Q: The target is a PilZ domain-containing protein from Succinivibrionaceae: MSGNKERRTFIRVELPIECRVILKGSVYDAKCLDLSATGMSLLLKNGSLAVGDSIQVISDDADDMPHIDAQAKVVRVIDPRSCKYGIKFEE

The starting antibody Fv, numbered sequentially along each chain: VH: EVQLVESGGGLVQPGGSLRLSCAASGFTFSRYQMTWVRQAPGKGLEWIGYINSIGSITYYASWAKSRSTISRDTSKNTVYLQMGSLRAEDMAVYYCARGNYGFFTYMAAWGQGTTVTVSS VL: AIRMTQSPSSFSASTGDRVTITCQASESTYYPPSWYQQKPGKAPKLLIYYTDELGSGVPSRFSGSGSGTDFTLTISSLQPEDFATYYCAQGYRSRNPYLVFGGGTKVEIK

The predicted pose of the binder on its target:
Amino acid sequence: MSGNKERRTFIRVELPIECRVILKGSVYDAKCLDLSATGMSLLLKNGSLAVGDSIQVISDDADDMPHIDAQAKVVRVIDPRSCKYGIKFEE
Amino acid sequence: EVQLVESGGGLVQPGGSLRLSCAASGFTFSRYQMTWVRQAPGKGLEWIGYINSIGSITYYASWAKSRSTISRDTSKNTVYLQMGSLRAEDMAVYYCARGNYGFFTYMAAWGQGTTVTVSS
Amino acid sequence: AIRMTQSPSSFSASTGDRVTITCQASESTYYPPSWYQQKPGKAPKLLIYYTDELGSGVPSRFSGSGSGTDFTLTISSLQPEDFATYYCAQGYRSRNPYLVFGGGTKVEIK
């Protein structure tokens, strides 16, 4: 089911996007490093995340970017040293 | 159950203003984007504007931008639409709707609407 | 600005008919469309999101399809409760995400 949805046309966007990550009421600064219909990779500027964390990601308003305001789950730690994570949007 | 209840409609004069409220219940209000849509008598649906879940970003249709303000109050689980410089073409049923999260927007829950009548 | 052209604007149909409603965007937006049903005096109800995903509680006789600028809502066998007005909606790429509705299609009983 999800494979066909991932083949939908995706908008070309300029990255990174400044954003905030909200986890259990705490706010962390982050950058969106890539973006798809189903998720993104994030670079967290402070704090840390763990696989399974439920987060909200809210982007800053940017001229050429769609606004992100999404519930998501951390599905992967890409690089713990640089605090890079993969997340999946929840529906 | 998810409920959205608009209020604040009624009769207004041309050049006047409206302030509509949409009270939300049955879901965690602070997690959801909200949208205002209107429908003139016998006409189609017209998107007015959007507010994100935390109220930090608003977007408006180009015709609405100069005279409309969308805001929200999490302590009251309420989203507002304020619109000035009203005209006959603003006569409509005004709906609030809960947006989806993510950057693809659709509206899964709608209020029953509140009617604004503009005397001409 | 993007426009959504929905056709037909109205038509008459009988229970059991296959109904097809089309929606054409004036430019490709890369955002998936959604479809709404509205009965007289009632608020719209979500039918289809992400082009072809059924909303909660929506019967399987409803289906969506399309890509690029051309999208279709199909009702495989029209039921009495399906006489209503149908709207497509689509966001489009700009500085800000926002929605544009089609003009609507009224499905009337013959």
């Amino acid at each position: 089911m999800s494979g066909n949805k991932e083949r939908r046309t995706f908008i070309r966007v300029e990255l990174p996007i400044e954003c905030r990550v909200i986890l259990k009421g705490s706010v962390y600064d982050a950058k969106c490093l890539d973006l798809s219909a189903t998720g993104m990779s994030l670079l967290l500027k402070n704090g840390s995340l763990a696989v399974g964390d439920s987060i909200q990601v809210i982007s800053d308003d940017a001229d050429d970017m769609p606004h992100i305001d999404a519930q998501a789950k951390v599905v992967r730690v890409i690089d713990p040293r640089s605090c890079k994570y993969g997340i999946k949007f929840e529906e | 159950e998810v409920q959205l209840v608009e209020s604040g409609g009624g009769l207004v004069q041309p050049g006047g203003s409206l302030r509509l409220s949409c009270a939300a219940s049955g879901f965690t209000f602070s997690r959801y984007q909200m949208t205002w849509v209107r429908q003139a008598p016998g006409k189609g649906l017209e998107w007015i504007g959007y507010i994100n879940s935390i109220g930090s970003i608003t977007y408006y249709a180009s015709w609405a931008k100069s005279r409309s303000t969308i805001s929200r109050d999490t302590s009251k689980n309420t989203v507002y639409l304020q619109m000035g410089s009203l005209r006959a073409e603003d006569m409509a049923v005004y709906y609030c709707a809960r947006g989806n999260y993510g950057f693809f927007t659709y509206m899964a829950a709608w209020g029953q609407g509140t009617t604004v009548t503009v005397s001409s | 600005a993007i426009r959504m052209t929905q056709s037909p604007s109205s038509f008459s149909a009988s229970t059991g008919d296959r109904v097809t409603i089309t929606c054409q965007a004036s430019e490709s937006t890369y955002y998936p469309p959604s479809w709404y049903q509205q009965k007289p005096g009632k608020a719209p109800k979500l039918l289809i999101y992400y082009t072809d995903e059924l909303g909660s509680g929506v019967p399987s006789r409803f289906s969506g399809s399309g890509s690029g600028t051309d999208f279709t809502l199909t009702i495989s066998s029209l039921q009495p409760e399906d006489f209503a007005t149908y709207y497509c909606a689509q966001g489009y790429r700009s500085r800000n995400p926002y929605l544009v509705f089609g003009g609507g299609t009224k499905v009337e009983i013959k």

A: All structures and binding effects here come from prediction, not laboratory measurement.

Q: With heavy-chain Arg31→Tyr and Tyr59→Trp, how does binding compare with the starting design?

A: It is predicted to be worse. Arg31 in CDR-H1 hydrogen-bonds to the target's Gln71, while Tyr59 in CDR-H2 hydrogen-bonds to its Asp61 and rests against His67. The candidate has no reliable placement, and neither mutation can be blamed separately. The start remains the working design.

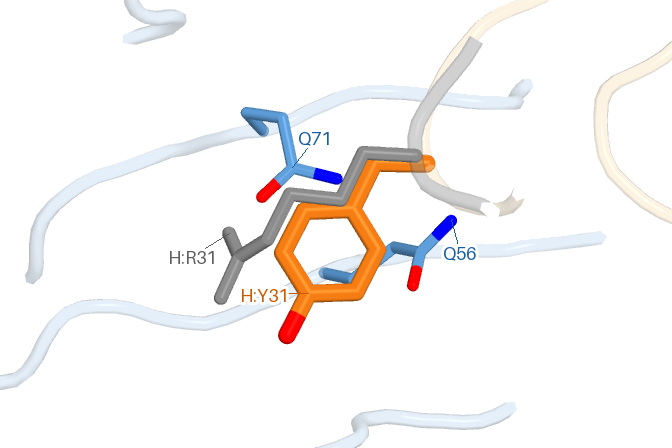
Heavy-chain Arg31→Tyr near the target's Gln56 and Gln71, with the old side chain gray, the new one orange and target residues blue. In every panel, a dashed line is a polar contact in that particular model; the text goes by what most predictions agree on, which may be fewer bonds.

Q: Is the effect of heavy-chain Gln33→Arg positive, negative or null?

A: Negative, the prediction says. Gln33 in CDR-H1 hydrogen-bonds to the backbone of the target's Asp69. With arginine the binding arrangement becomes uncertain, so contacts offer no explanation. The mutation is set aside.

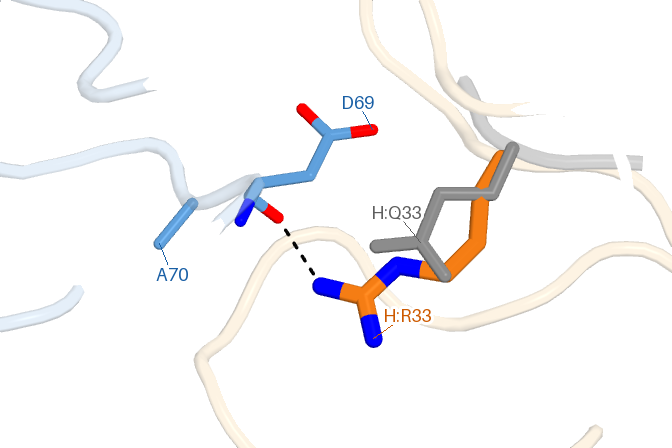
Heavy-chain Gln33→Arg beside the target's Asp69 and Ala70.

Q: What happens to binding with heavy-chain Ile54→Trp?

A: Predicted binding decreases. Ile54 in CDR-H2 makes a hydrophobic contact with the target's Ile58. Tryptophan may be too bulky here, though the candidate cannot be placed well enough to tell. Isoleucine stays.

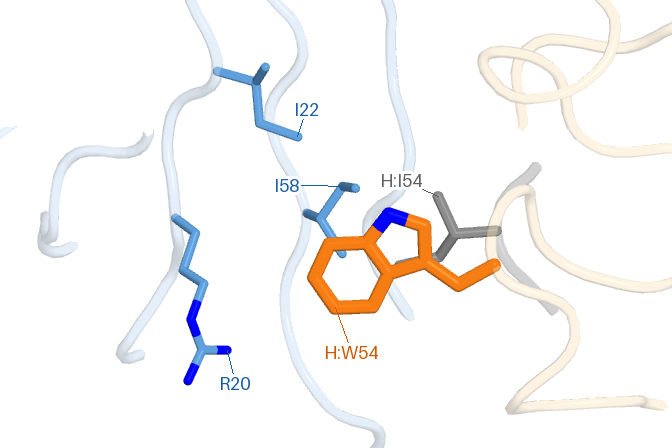
Heavy-chain Ile54→Trp with the target's Arg20, Ile22 and Ile58.

Q: Verdict on light-chain Thr51→Lys?

A: Detrimental, as modelled. Thr51 in CDR-L2 only grazes the target's Arg8, and the lysine version finds no dependable orientation. Repulsion from Arg8 and the target's nearby Lys5 is plausible. Threonine stays.

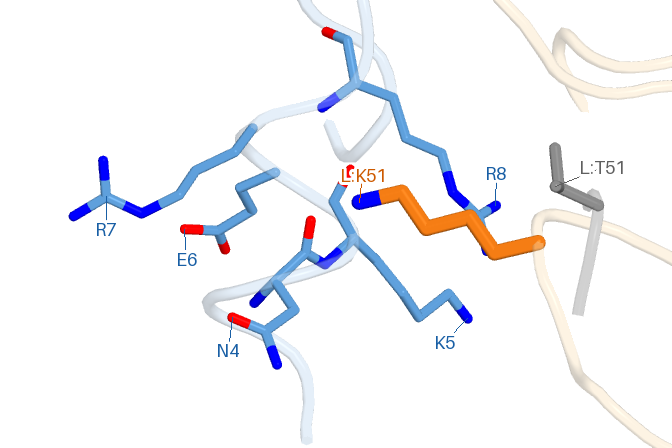
Light-chain Thr51→Lys, designs superimposed, beside the target's Asn4 through Arg8.

Q: Is light-chain Pro97→Arg affinity-enhancing, affinity-reducing or neutral?

A: Affinity-enhancing, by prediction. Neither residue at this CDR-L3 position touches the target consistently. Elsewhere, light-chain Arg93 reaches the target's Asp64, heavy-chain Phe104 replaces Phe103 against the target's Phe10, and heavy-chain Asn52 loses packing with its His67. Removing proline may let the loop resettle, and positive charge may suit the acidic target loop nearby. This becomes the working design.

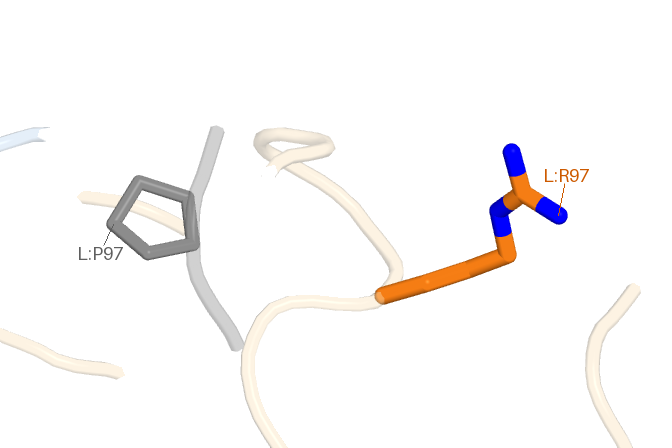
Light-chain Pro97→Arg, designs superimposed, with no target residue close enough to draw.

Q: How does heavy-chain Gln33→Arg with light-chain Tyr98→Trp compare with the working design?

A: It is predicted to bind far worse. Gln33 lies against the target's Asp69 and bonds to its backbone, while Tyr98 in CDR-L3 brushes its His67. The candidate lacks a trustworthy placement, and the mutations' shares cannot be separated. Neither is kept.

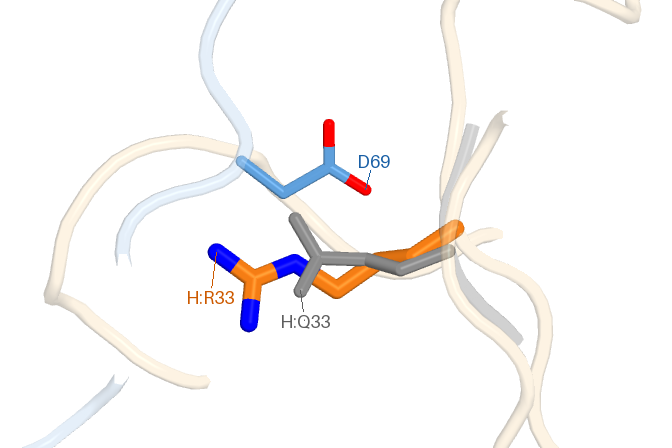
Heavy-chain Gln33→Arg next to the target's Asp69.

Q: Do heavy-chain Tyr32→Arg and Gln33→Arg together have a positive, negative or null effect?

A: The computed effect is positive. Position 32 makes no lasting target contact either way, and Arg33 keeps the hydrogen bond to the target's Asp69 backbone, with less packing. Heavy-chain Tyr59 gains contact with the target's Asp61, light-chain Tyr31 with its Ile11, and light-chain Glu53 forms a salt bridge with its Lys5. Light-chain Pro32 leaves the target's Phe10.

Arg33 fared poorly in other company, so its effect seems to depend on context, but Arg32 is never tried alone. Both join the working design.

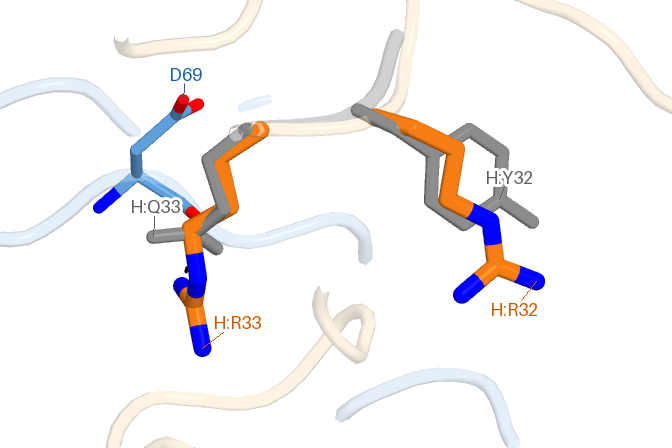
Heavy-chain Tyr32→Arg and Gln33→Arg with the target's Asp69.

Q: What does heavy-chain Tyr101→Phe do to binding?

A: Predicted binding falls sharply. Either ring at this CDR-H3 position lies against the target's Gln71, Glu90 and Glu91, with the same backbone hydrogen bond to Gln71. The contacts do not explain the loss, although a hydroxyl may suit such polar surroundings. Tyrosine stays.

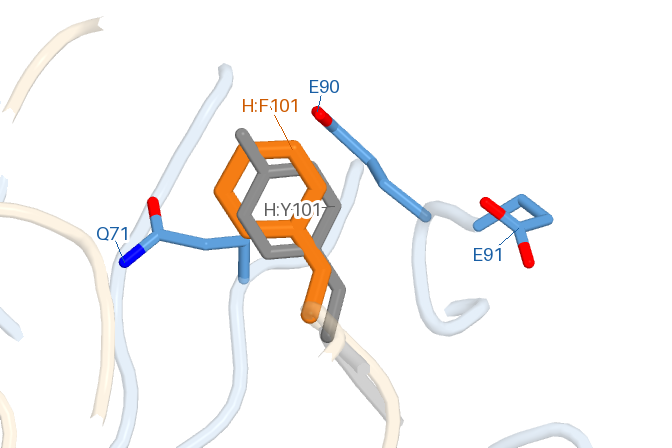
Heavy-chain Tyr101→Phe among the target's Gln71, Glu90 and Glu91.

Q: And the verdict on light-chain Tyr31→Phe?

A: Beneficial, according to the prediction. This CDR-L1 ring moves from the target's Ile11 to its Met65 and Pro66, nonpolar partners that plausibly favor a ring without a hydroxyl. Heavy-chain Phe104 gains the target's Ser36, light-chain Tyr30 gains its Val13, and light-chain Tyr50 bonds to its Ala37 backbone. The salt bridge from light-chain Glu53 is lost. Phe31 enters the working design.

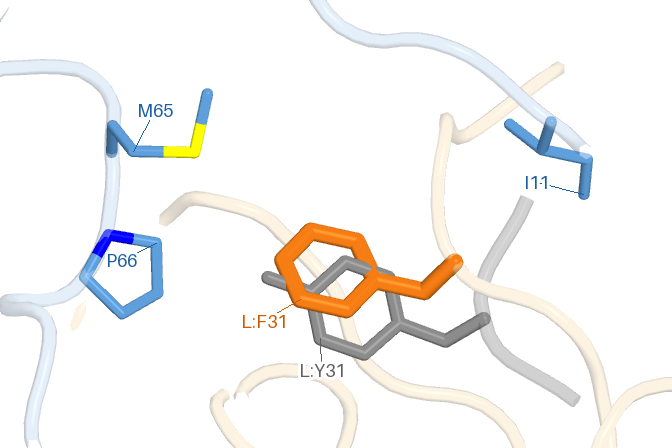
Light-chain Tyr31→Phe with the target's Ile11, Met65 and Pro66.

Q: How would you classify heavy-chain Asn52→Arg?

A: As strongly affinity-reducing in the prediction. Asn52 in CDR-H2 sits against the target's His67 and Asp69. Arginine adds a salt bridge to Asp69 and hydrogen bonds to the target's Ser59 and Ile68, but the binder shifts. Despite gains elsewhere, heavy-chain Arg33 and Ser53 lose contacts with Asp69, and heavy-chain Tyr50 loses packing with His67. The long side chain apparently disturbs its neighbors, so asparagine stays.

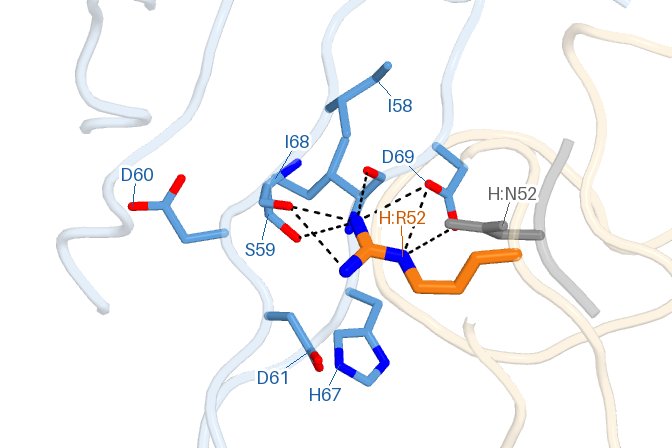
Heavy-chain Asn52→Arg with target residues including Ser59, His67, Ile68 and Asp69.

Q: After light-chain Arg93→Gly, how does binding compare?

A: It is expected to be far worse. Arg93 in CDR-L3 lies against the target's Met65, and the glycine candidate cannot be positioned reliably. Losing the side chain and loosening the loop could both contribute. Arginine stays.

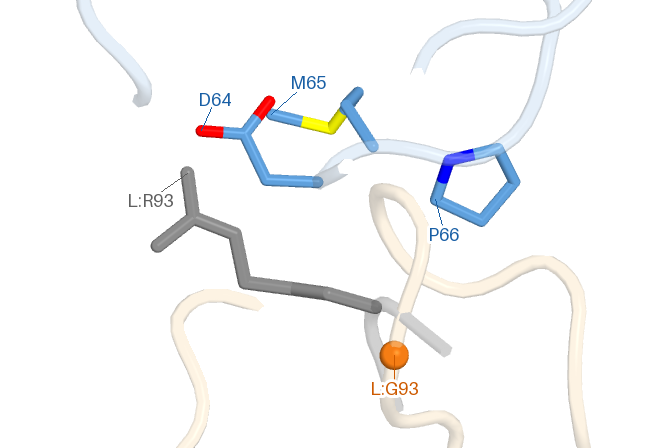
Light-chain Arg93→Gly, designs superimposed, near the target's Asp64, Met65 and Pro66.

Q: Is heavy-chain Tyr101→Phe positive, negative or null now that light-chain Phe31 is present?

A: Negative in the prediction, though less severely than before. Its own contacts are again unchanged, but heavy-chain Tyr59 loses the target's Pro66 and light-chain Tyr30 loses its Val13. Losses in both backgrounds suggest the hydroxyl matters, so it stays.

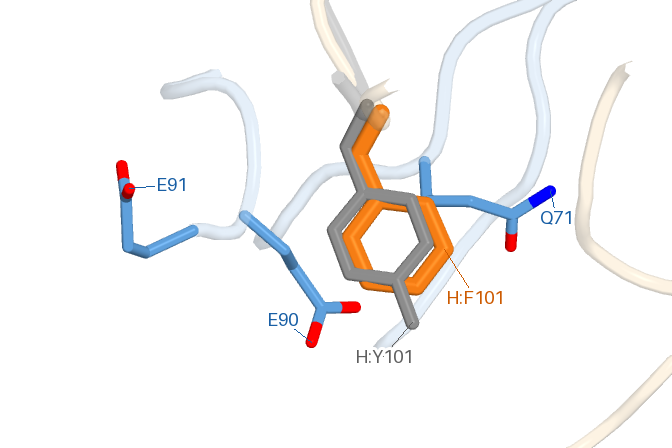
Heavy-chain Tyr101→Phe beside the target's Gln71, Glu90 and Glu91.

Q: What happens with heavy-chain Asn100→Lys?

A: Modelled binding drops steeply. Asn100 in CDR-H3 has no persistent target contact, whereas lysine forms a salt bridge with the target's Glu91. The binder shifts and gains some contacts, but heavy-chain Arg33 loses packing with the target's Asp69, and heavy-chain Tyr59 loses its hold on the target's Pro66 and His67 backbone. The new charge pair seems not to repay that rearrangement, and is dropped.

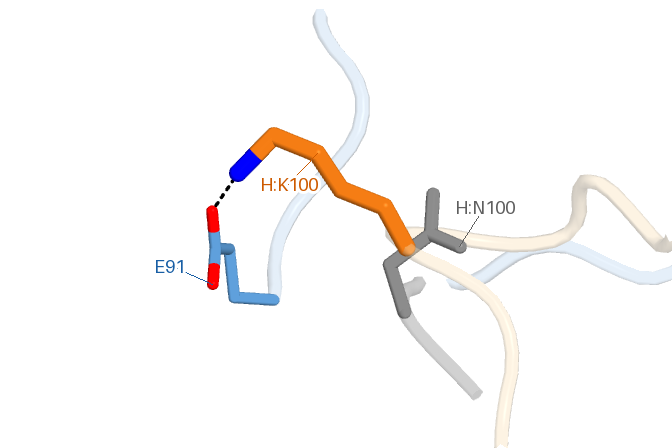
Heavy-chain Asn100→Lys near the target's Glu91.

Q: Verdict on light-chain Tyr30→Arg?

A: Predicted to be highly detrimental. Tyr30 in CDR-L1 touches the target's Val13, and with arginine the complex is poorly defined. Positive charge may be unwelcome on this hydrophobic patch beside the target's Arg12. Tyrosine stays.

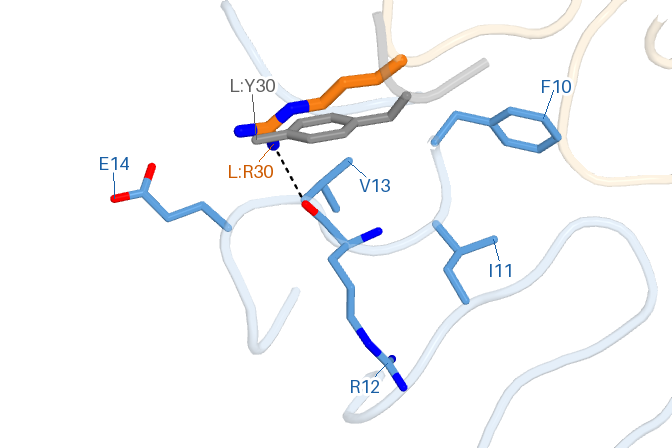
Light-chain Tyr30→Arg alongside the target's Phe10 through Glu14.

Q: Does light-chain Tyr98→Trp alone enhance affinity, reduce it or leave it unchanged?

A: It greatly reduces predicted affinity. Both rings meet the target's Pro66, while heavy-chain Arg33 loses packing with its Asp69. The larger ring may crowd nearby loops, but the contacts hardly account for so large a loss. It is not kept.

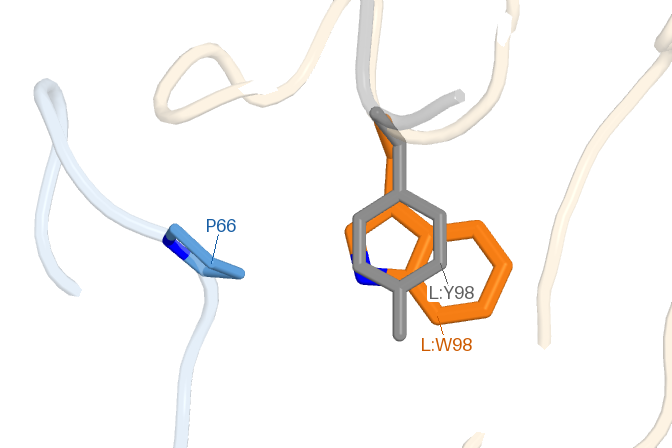
Light-chain Tyr98→Trp against the target's Pro66.

Q: How does heavy-chain Phe103→Ile compare with the working design?

A: It is computed to bind worse. Phe103 in CDR-H3 nestles among the target's Leu35, Met65, Pro66, Ile68 and Phe89. Isoleucine loses Met65 and Pro66, probably because it cannot span the pocket. The binder shifts, bringing light-chain Arg95 against the target's Ala62 and Asp63 but costing contacts at heavy-chain Arg33, Asn52 and Tyr59. Phenylalanine stays.

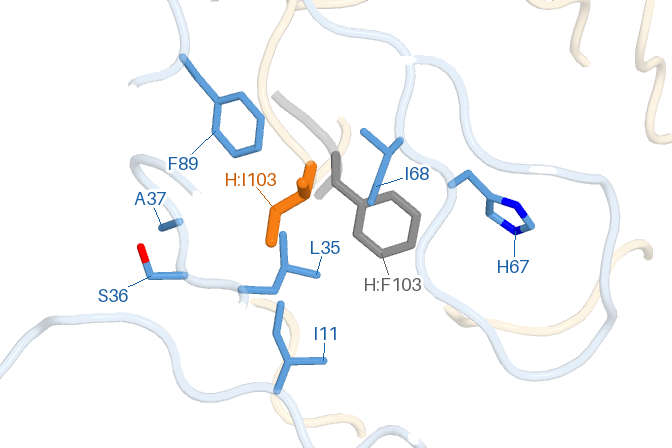
Heavy-chain Phe103→Ile with target residues including Leu35, Ile68 and Phe89.

Q: Is light-chain Phe31→Leu positive, negative or null?

A: Strongly negative, as predicted. Leucine gives up the target's Met65 and Pro66 without finding a stable partner. Light-chain Tyr30 also loses the target's Val13, and light-chain Tyr50 its bond to the target's Ala37. Hydrophobicity alone seems insufficient without the ring's reach and flat face. Phe31 stays.

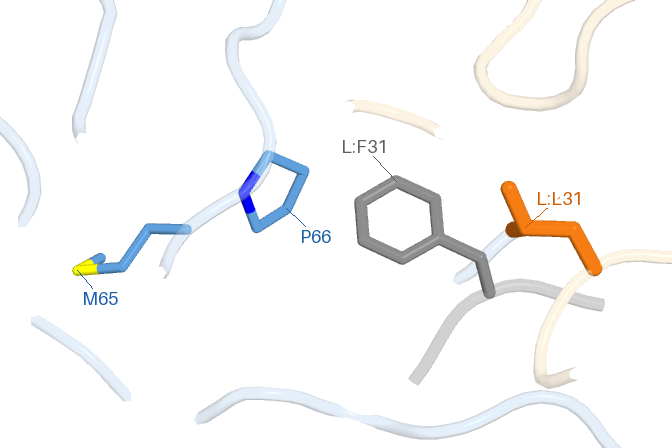
Light-chain Phe31→Leu near the target's Met65 and Pro66.

Q: What happens to binding with light-chain Tyr92→Phe?

A: Predicted binding increases. Either ring at this CDR-L3 position only skims the target's Pro66. Heavy-chain Arg31 gains a backbone hydrogen bond to the target's Gln71, and light-chain Tyr30 loses its contact with the target's Val13. The benefit is probably indirect, as the local contacts do not explain it. The mutation is carried forward.

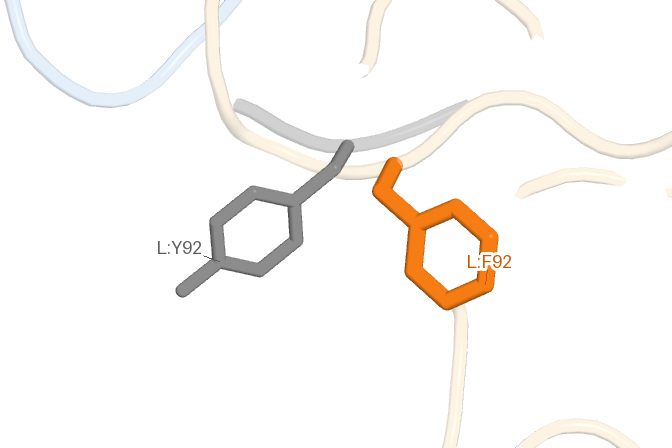
Light-chain Tyr92→Phe, with no target residue near enough to draw.

Q: Which design is best overall?

A: The one combining heavy-chain Tyr32→Arg and Gln33→Arg with light-chain Tyr31→Phe, Tyr92→Phe and Pro97→Arg. It is predicted to bind far better than the start, with moderate confidence in the interface.

Its sequence is: VH: EVQLVESGGGLVQPGGSLRLSCAASGFTFSRRRMTWVRQAPGKGLEWIGYINSIGSITYYASWAKSRSTISRDTSKNTVYLQMGSLRAEDMAVYYCARGNYGFFTYMAAWGQGTTVTVSS VL: AIRMTQSPSSFSASTGDRVTITCQASESTYFPPSWYQQKPGKAPKLLIYYTDELGSGVPSRFSGSGSGTDFTLTISSLQPEDFATYYCAQGFRSRNRYLVFGGGTKVEIK

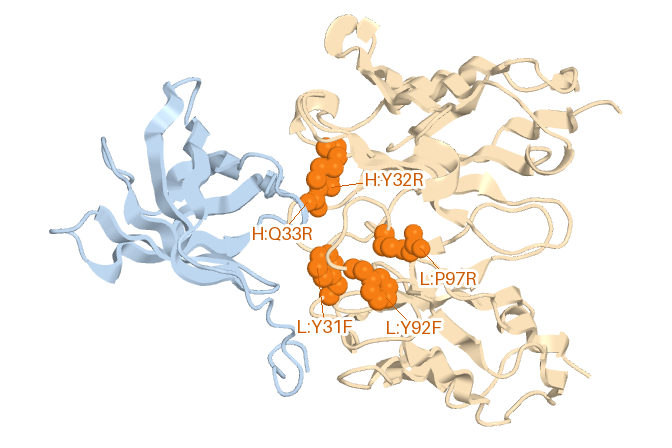
The final complex, with the target pale blue, the binder pale orange and side chains that differ from the start as orange spheres.

Q: What does this target want from a binder?

A: The predictions favor aromatic rings on its nonpolar surfaces: heavy-chain Phe103 in the pocket around the target's Leu35, Ile68 and Phe89, light-chain Phe31 and Tyr98 at its Pro66, and heavy-chain Phe104 and light-chain Tyr30 at its Ile11. Beside the target's polar Gln71 and Glu90, they prefer tyrosine at heavy-chain 101.

The target's stretch from Asp61 to Gln71 is held largely by polar groups: heavy-chain Asn52, Ser53 and Arg33 at Asp69, Tyr50 and Tyr59 at His67, and Arg31 at Gln71. Light-chain Arg93 meets the target's Met65, and light-chain Arg95 pairs with its Asp61 and Asp63. Changes with little direct contact, such as light-chain Arg97 and Phe92, can also help.

The predictions disfavor tryptophan at heavy-chain 54 or light-chain 98, aliphatic replacements for heavy-chain Phe103 or light-chain Phe31, glycine at light-chain 93, and positive charge at light-chain 30 or 51. They also weigh against new salt bridges that come with a displaced binder, as at heavy-chain 52 and 100.